# A nanobody at the strands and loops of a DUF1203 protein

A glutamate near the C-terminus of a DUF1203 domain-containing protein from Pseudomonadota lies on a strand where a nanobody's CDR2 and CDR3 loops meet. Its carboxylate offers both a negative charge and a place to accept hydrogen bonds.

Target sequence: MTYRINGLAPDPFLKFYGLSDAALAESGVIRYEVETCPGFPDRIGMKDIAPGENALLLNYEHLPVSSPYRSCHAIFVQEGADRAYDRVGVVPEVMTRRAIALRGVDERGFIVDADIAQGNEIEPLIHRLFENSAVDYIHAHHAHNAKHGCFSGLIERV

Starting nanobody: QVQLVESGGGSVQAGGSLRLSCAASGNTDSIKAIGWFRQAPGKEREGVAALRTRIGYTYYADSVKGRFTVSLDNAKNTVYLQMNSLKPEDTALYYCAAMGPGKTSLYFKPEQYDYWGQGTQVTVSA

Backbone model:
């Protein structure tokens, strides 16, 4: 068994690209020009946004389940991102450089198993969570990002 | 019991665009993913694009990345395949398919899909 890791599809965010700050504000979206890296992890391409590029801060339903675990929170996406991250058997650097909570979600939308890992411990934890046949996918979350964009990405068996 | 009906196929010149629709009916709450497949004459059916319907993640074959976009209208239980910058090699019969619960994330494997539409023809002339 191996795993696949995905960032968000760009489609829900395309309507915001190139809008004025005033137009963005009408939708509750804030543009930041990135000045430091790392610090602005993009949820579409799953990379830290480079200095000189723009990040959009917006509310997103990152765990869109019908269970009590349904969750929305602020996330960053890179303005102009048009290709979602999609890799098999590779943990992206945005995850490995941070403490990551991995939450096993079943088909009813309940979190049925979870743990925290960092660095080279992430891949073994993915395998352990997927040993539980009830786990449909793993919802990955930055464990220590209390302020912005806890959501990191989706992990599935392949 | 899920029924899928494709529409939107047709003929277009290279460089053109088409949008395919896949309308789902029946027990649609059980659908984990919708996949688009295509089959050209004399070739095997191949996966093109897929969407996880509840969580919105999308997957694309390398041959169509950047040109094709899959999306969902939850209110209409309809998945769309927007095909831009079409090439003659995109000519095929296009199928949508639905994957039920308990399947792996092998979205381009036809055997992962429980329900299939009848197909809609796309023809791209040079």

Numbering is sequential along each chain, with no antibody scheme applied. The glutamate is target Glu156, initially contacted by binder Arg52 and Tyr59 in CDR2 and Ser105 and Tyr107 in CDR3. None of these nanobodies has been made or assayed; all structures and outcomes are computed. Each trial mutates the best design so far, called the baseline, and is compared with it.

## Trial 1: p.Arg52Gln

The CDR2 mutation p.Arg52Gln is computed to be unfavorable. Arg52 forms salt bridges with target Asp136 and Glu156, which neutral glutamine cannot reproduce. The variant has no reliable placement on the target, suggesting that this charge pairing matters.

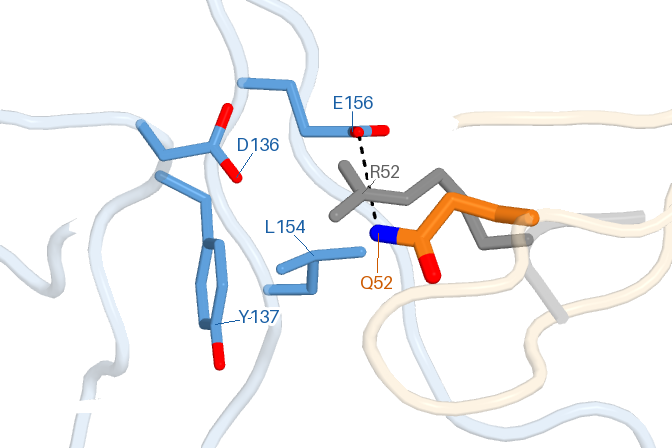
The p.Arg52Gln site, with the old side chain gray, the new one orange, and target Asp136, Tyr137, Leu154 and Glu156 blue. In every panel, a dashed line is a polar contact in that particular model; some don't hold up in repeat predictions, and the text doesn't count them.

## Trial 2: p.Ser105Tyr

With p.Ser105Tyr in CDR3, the nanobody is predicted to bind worse. Ser105 lies against target Glu156 and hydrogen-bonds to it, while its backbone bonds to target Arg4 and Arg157. The tyrosine variant's position is uncertain; so close an approach may leave little room for a ring.

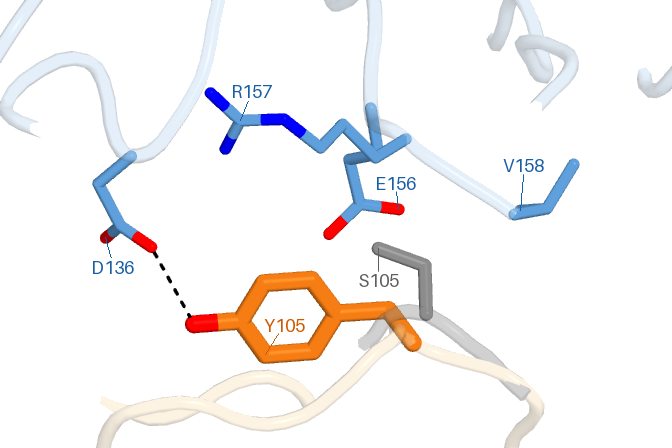
Mutation p.Ser105Tyr beside target Asp136, Glu156, Arg157 and Val158.

## Trial 3: p.Ser105Leu

At the same position, p.Ser105Leu is computed to be strongly unfavorable. Serine's hydrogen-bond network gives way to a poorly defined complex. Leucine's branched side chain may hold the loop away from the target strand.

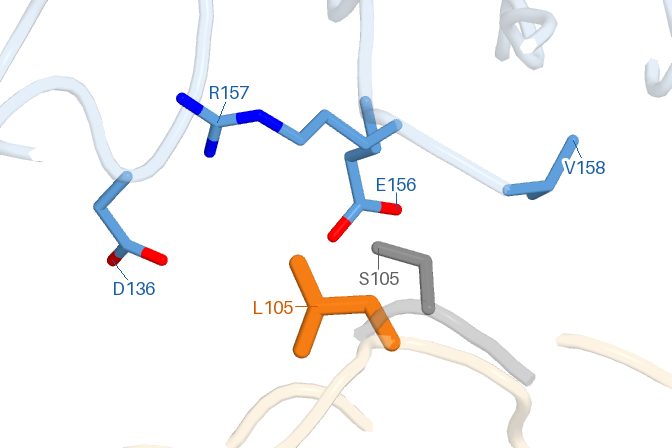
Mutation p.Ser105Leu overlaid on the earlier pose, with target Glu156, Arg157 and Val158.

## Trial 4: p.Tyr59Trp

The CDR2 mutation p.Tyr59Trp is computed to be favorable and enters the baseline. Tyrosine rests against target Arg4 and Asn6 and hydrogen-bonds to Glu156. Tryptophan keeps only the Asn6 contact but reaches target Leu154, where nonpolar packing by the broader ring plausibly outweighs the lost bond.

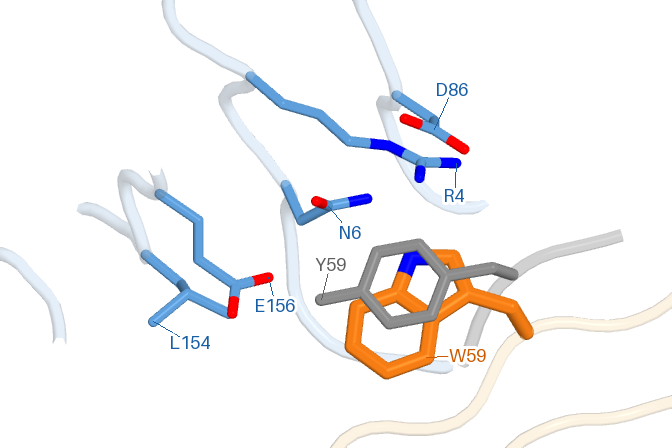
Mutation p.Tyr59Trp among target Arg4, Asn6, Leu154 and Glu156.

## Trial 5: p.Lys32Leu + p.Arg54Gln

The variant p.Lys32Leu + p.Arg54Gln is predicted to bind far worse. Lys32 in CDR1 forms a salt bridge with target Asp136, and Arg54 in CDR2 grazes target Pro64 and Glu107. No dependable complex emerges afterward. Removing positive charge near these acids is a likely cause, though the mutations' effects cannot be separated.

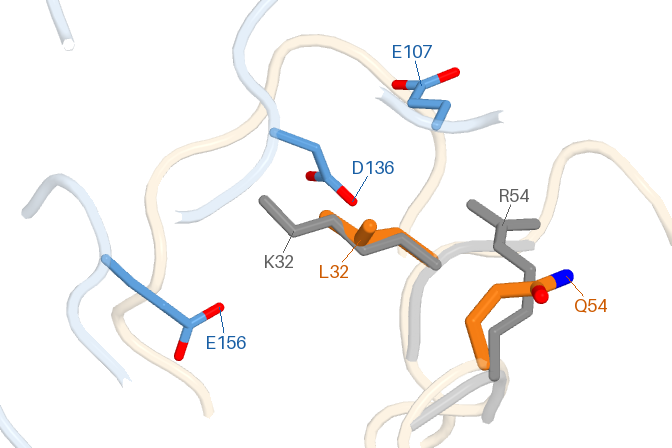
Mutations p.Lys32Leu + p.Arg54Gln overlaid on the earlier pose, with target Glu107, Asp136 and Glu156.

## Trial 6: p.Tyr57Leu + p.Tyr107Lys

Together, p.Tyr57Leu + p.Tyr107Lys are computed to be highly unfavorable. Tyr57 in CDR2 covers target Leu8 and Leu154, while binder Tyr107 leans on and hydrogen-bonds to target Glu156. Lysine could in principle pair with that glutamate, but the new contacts are unresolved. Losing either ring could be responsible.

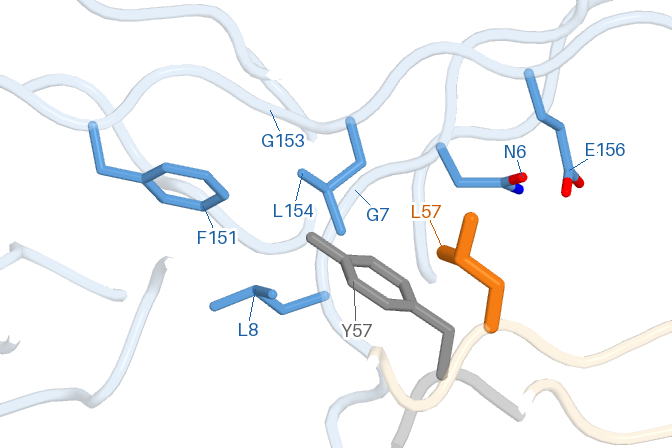
Mutation p.Tyr57Leu near target Asn6, Leu8, Leu154 and Glu156.

## Trial 7: p.Ser105Ile

With p.Ser105Ile, predicted binding is much worse. The baseline serine retains its backbone bonds to target Arg4 and Arg157, whereas the variant cannot be placed reliably. Isoleucine branches right beside the backbone and may crowd this pairing.

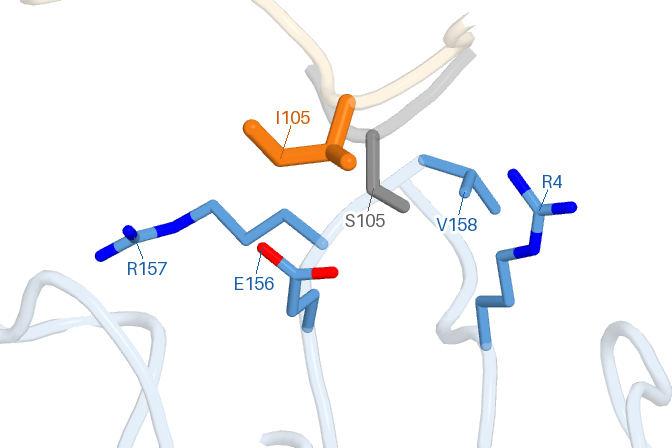
Mutation p.Ser105Ile overlaid on the earlier pose, with target Arg4, Glu156 and Arg157.

## Trial 8: p.Ile55Asp + p.Pro101Ser

The pair p.Ile55Asp + p.Pro101Ser is computed to be very unfavorable. Ile55 in CDR2 nestles among target Pro64, Tyr137 and Leu154, while Pro101 in CDR3 only brushes target Glu107. The variant's bound geometry is unclear. A carboxylate in that hydrophobic patch is probably costly, but losing proline's rigidity may contribute too.

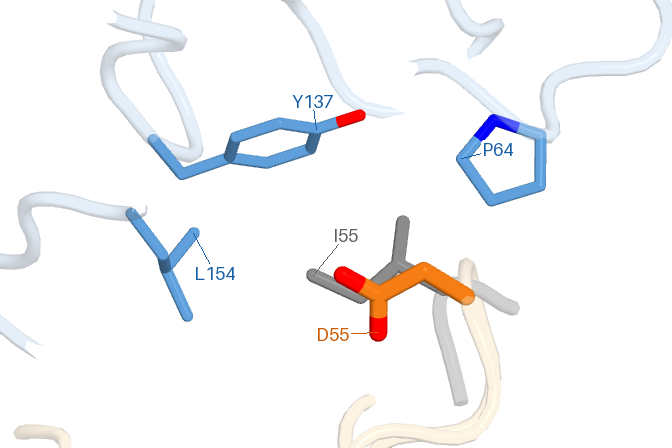
Mutation p.Ile55Asp overlaid on the earlier pose, with target Pro64, Tyr137 and Leu154.

## Trial 9: p.Ser105Lys

A nanobody carrying p.Ser105Lys is predicted to bind far worse. Serine's close fit against target Glu156 is replaced by no convincing arrangement. Any attraction to the glutamate apparently fails to compensate for lysine's length.

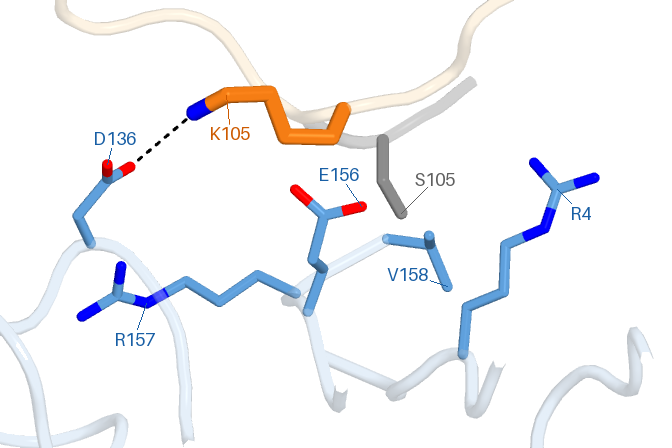
Mutation p.Ser105Lys with target Arg4, Asp136, Glu156 and Arg157.

## Trial 10: p.Tyr57Leu

Alone, p.Tyr57Leu is computed to be strongly unfavorable. Without the ring over target Leu8 and Leu154, the complex is again ill defined, so hydrophobicity by itself seems insufficient. This mutation could account for trial 6, leaving the effect of p.Tyr107Lys unknown.

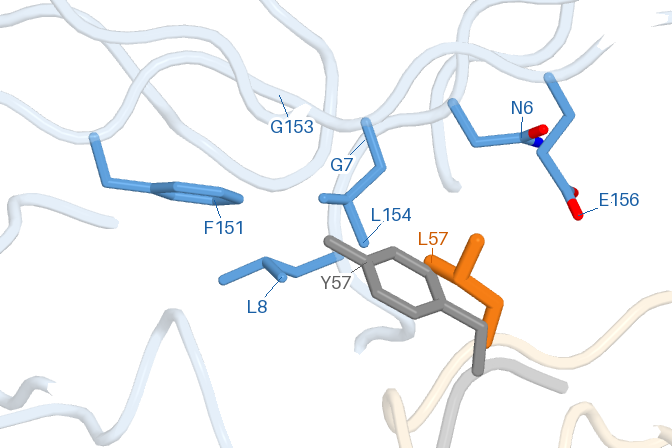
Mutation p.Tyr57Leu beside target Gly7, Leu8, Phe151 and Leu154.

## Trial 11: p.Tyr57His

The p.Tyr57His variant is predicted to bind worse. Like tyrosine, histidine contacts target Leu8 and Leu154, and its penalty is milder than leucine's. A flat ring seems to preserve the fit, although the smaller, more polar imidazole may cover these leucines less well.

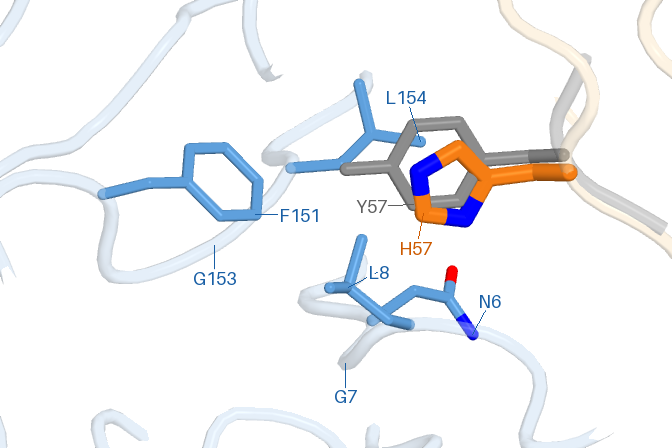
Mutation p.Tyr57His with target Asn6, Gly7, Leu8 and Leu154.

## Trial 12: p.Trp59Ser

The mutation p.Trp59Ser is computed to be highly unfavorable. Tryptophan spans target Asn6 and Leu154, while the serine variant has no trustworthy bound structure. Serine is probably too short to cover the surface that an aromatic ring occupies here.

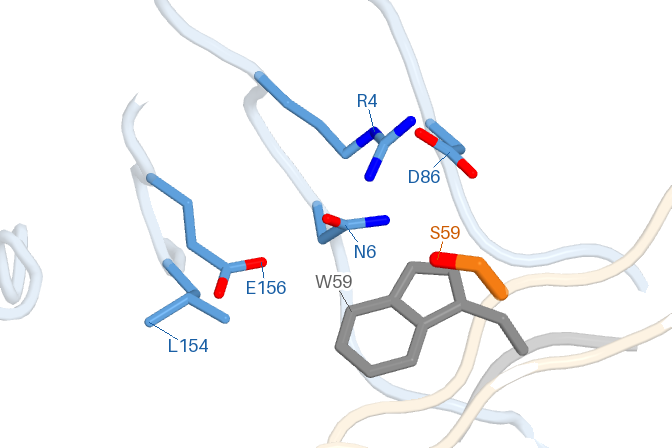
Mutation p.Trp59Ser among target Arg4, Asn6, Leu154 and Glu156.

## Trial 13: p.Pro101Phe

With p.Pro101Phe, the nanobody is predicted to bind better and becomes the baseline. Where proline skims target Glu107, phenylalanine lies against both Glu107 and Asp136. The added packing appears to outweigh the loss of binder Lys32's salt bridge to Asp136.

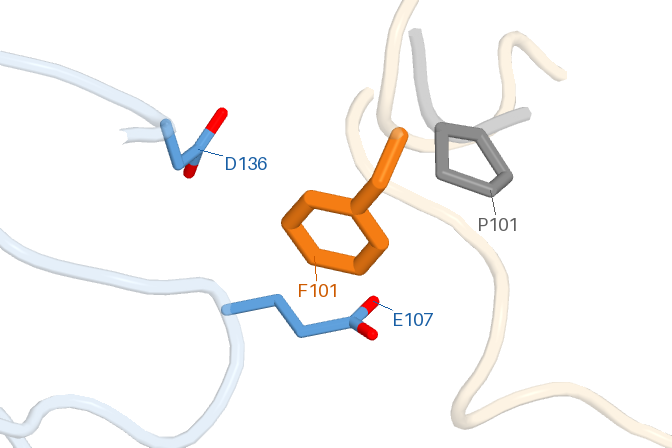
Mutation p.Pro101Phe beside target Glu107 and Asp136.

## Trial 14: p.Thr104Ile

In CDR3, p.Thr104Ile is computed to be very unfavorable on this baseline. Threonine touches target Val158, and the variant cannot be positioned with confidence. Isoleucine would ordinarily suit a valine neighbor, so the contacts do not explain the result.

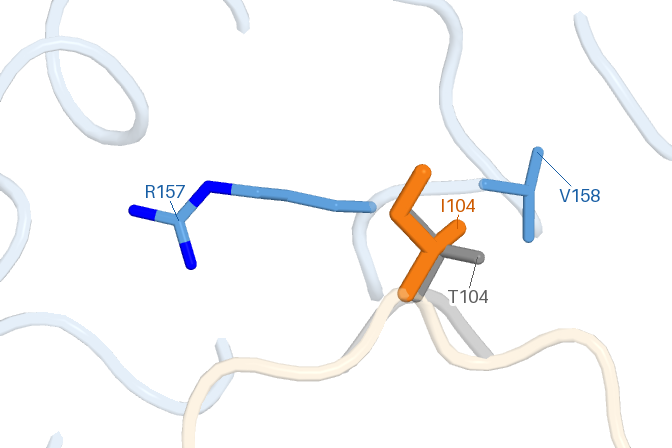
Mutation p.Thr104Ile overlaid on the earlier pose, with target Arg157 and Val158.

## Trial 15: p.Ser105Ala

The p.Ser105Ala variant is predicted to bind far better and is carried forward. Alanine gives up serine's hydrogen bond to target Glu156 but still fits against it and keeps the backbone bonds to Arg4 and Arg157. Binder Lys32 also regains its salt bridge with target Asp136. Given the results for tyrosine, leucine, isoleucine and lysine, small size appears to matter more here than a hydroxyl.

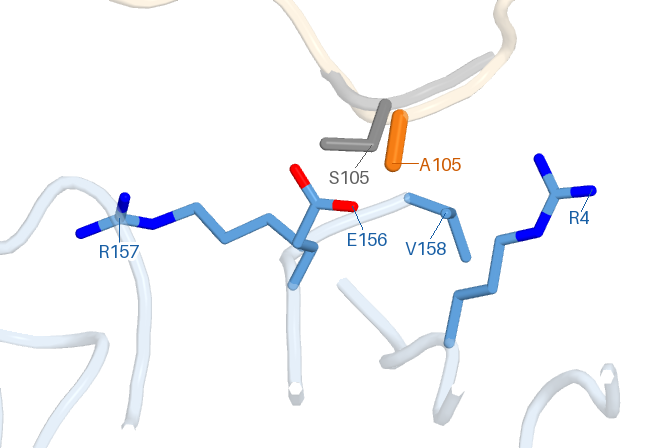
Mutation p.Ser105Ala with target Arg4, Glu156, Arg157 and Val158.

## Trial 16: p.Thr104Ile

Repeated beside Ala105, p.Thr104Ile is computed to be about neutral, and the baseline stays. Isoleucine keeps threonine's contact with target Val158 and adds Arg157, without evident benefit. The contrast with trial 14 suggests that its tolerance depends on the neighboring binder residue.

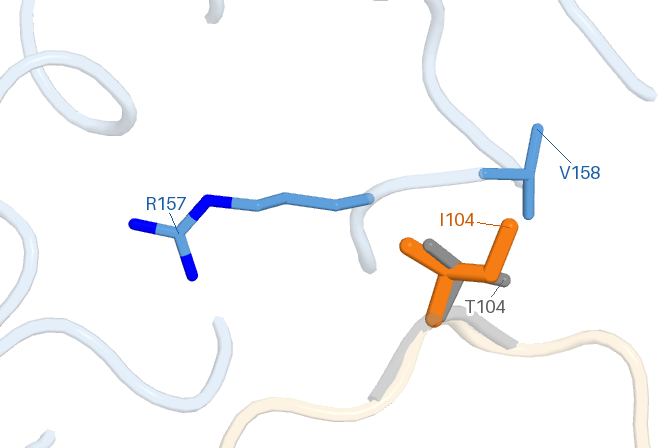
Mutation p.Thr104Ile beside target Arg157 and Val158.

## Trial 17: p.Thr58Arg + p.Thr104Ile

The combination p.Thr58Arg + p.Thr104Ile is computed to be favorable, and both mutations are kept. Thr58 in CDR2 scarcely reaches target Ala9, whereas arginine lies along Ala9 and forms a salt bridge with Asp11 on a target helix. Binder framework residue Tyr60 gains packing and a hydrogen bond with Asp11 too. Ile104 again meets target Arg157 and Val158; since it is about neutral alone, the gain probably comes from arginine.

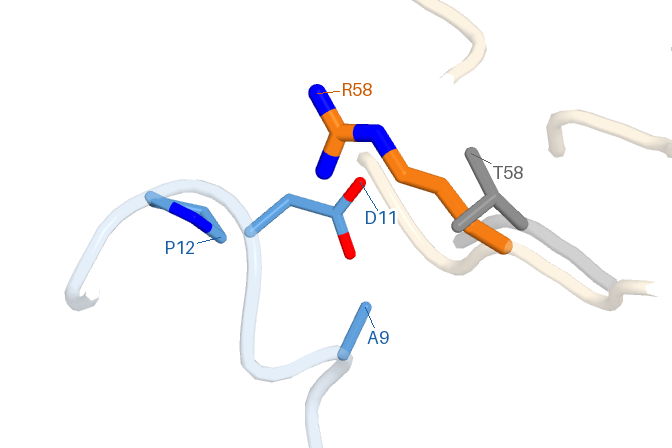
Mutation p.Thr58Arg with target Ala9, Asp11 and Pro12.

## The resulting nanobody

The best design carries p.Thr58Arg + p.Tyr59Trp + p.Pro101Phe + p.Thr104Ile + p.Ser105Ala. It is predicted to bind far better than the starting nanobody, with a confidently modelled interface.

Final sequence: QVQLVESGGGSVQAGGSLRLSCAASGNTDSIKAIGWFRQAPGKEREGVAALRTRIGYRWYADSVKGRFTVSLDNAKNTVYLQMNSLKPEDTALYYCAAMGFGKIALYFKPEQYDYWGQGTQVTVSA

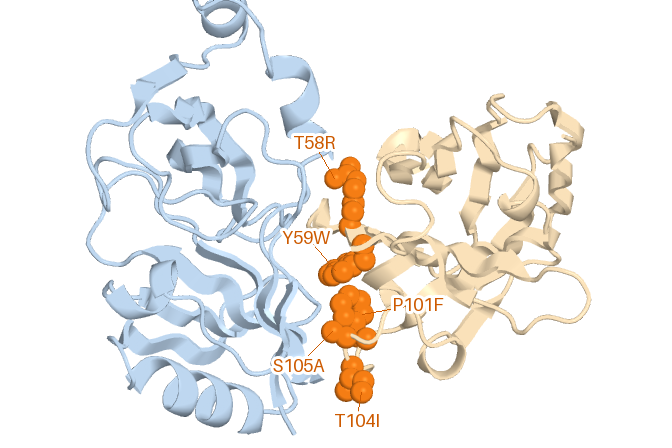
The whole final complex, with the target pale blue, the binder pale orange and side chains that differ from the start as orange spheres.

## What this target wants from a binder

The predictions favor a hydrophobic cluster around target Leu154, built from binder Ile55 and large aromatic rings at 57 and 59, where tyrosine and tryptophan respectively do best among those tried. Around it, they favor positive charge facing the target's acids: Arg52 at Asp136 and Glu156, Arg58 at Asp11, and probably Lys32 at Asp136.

In CDR3, they favor phenylalanine at 101 and especially alanine at 105, whose backbone pairs with the target strand at Arg157. Isoleucine at 104 is tolerated beside that alanine, and binder Tyr107 maintains a hydrogen bond to target Glu156. Support for Lys32, Ile55 and Tyr107 rests only on modelled contacts and paired mutations.

The predictions argue against bulk at 105, isoleucine at 104 beside Ser105, smaller side chains in place of the rings at 57 and 59, and loss of the charge at 52. An acid at 55 is probably also best avoided.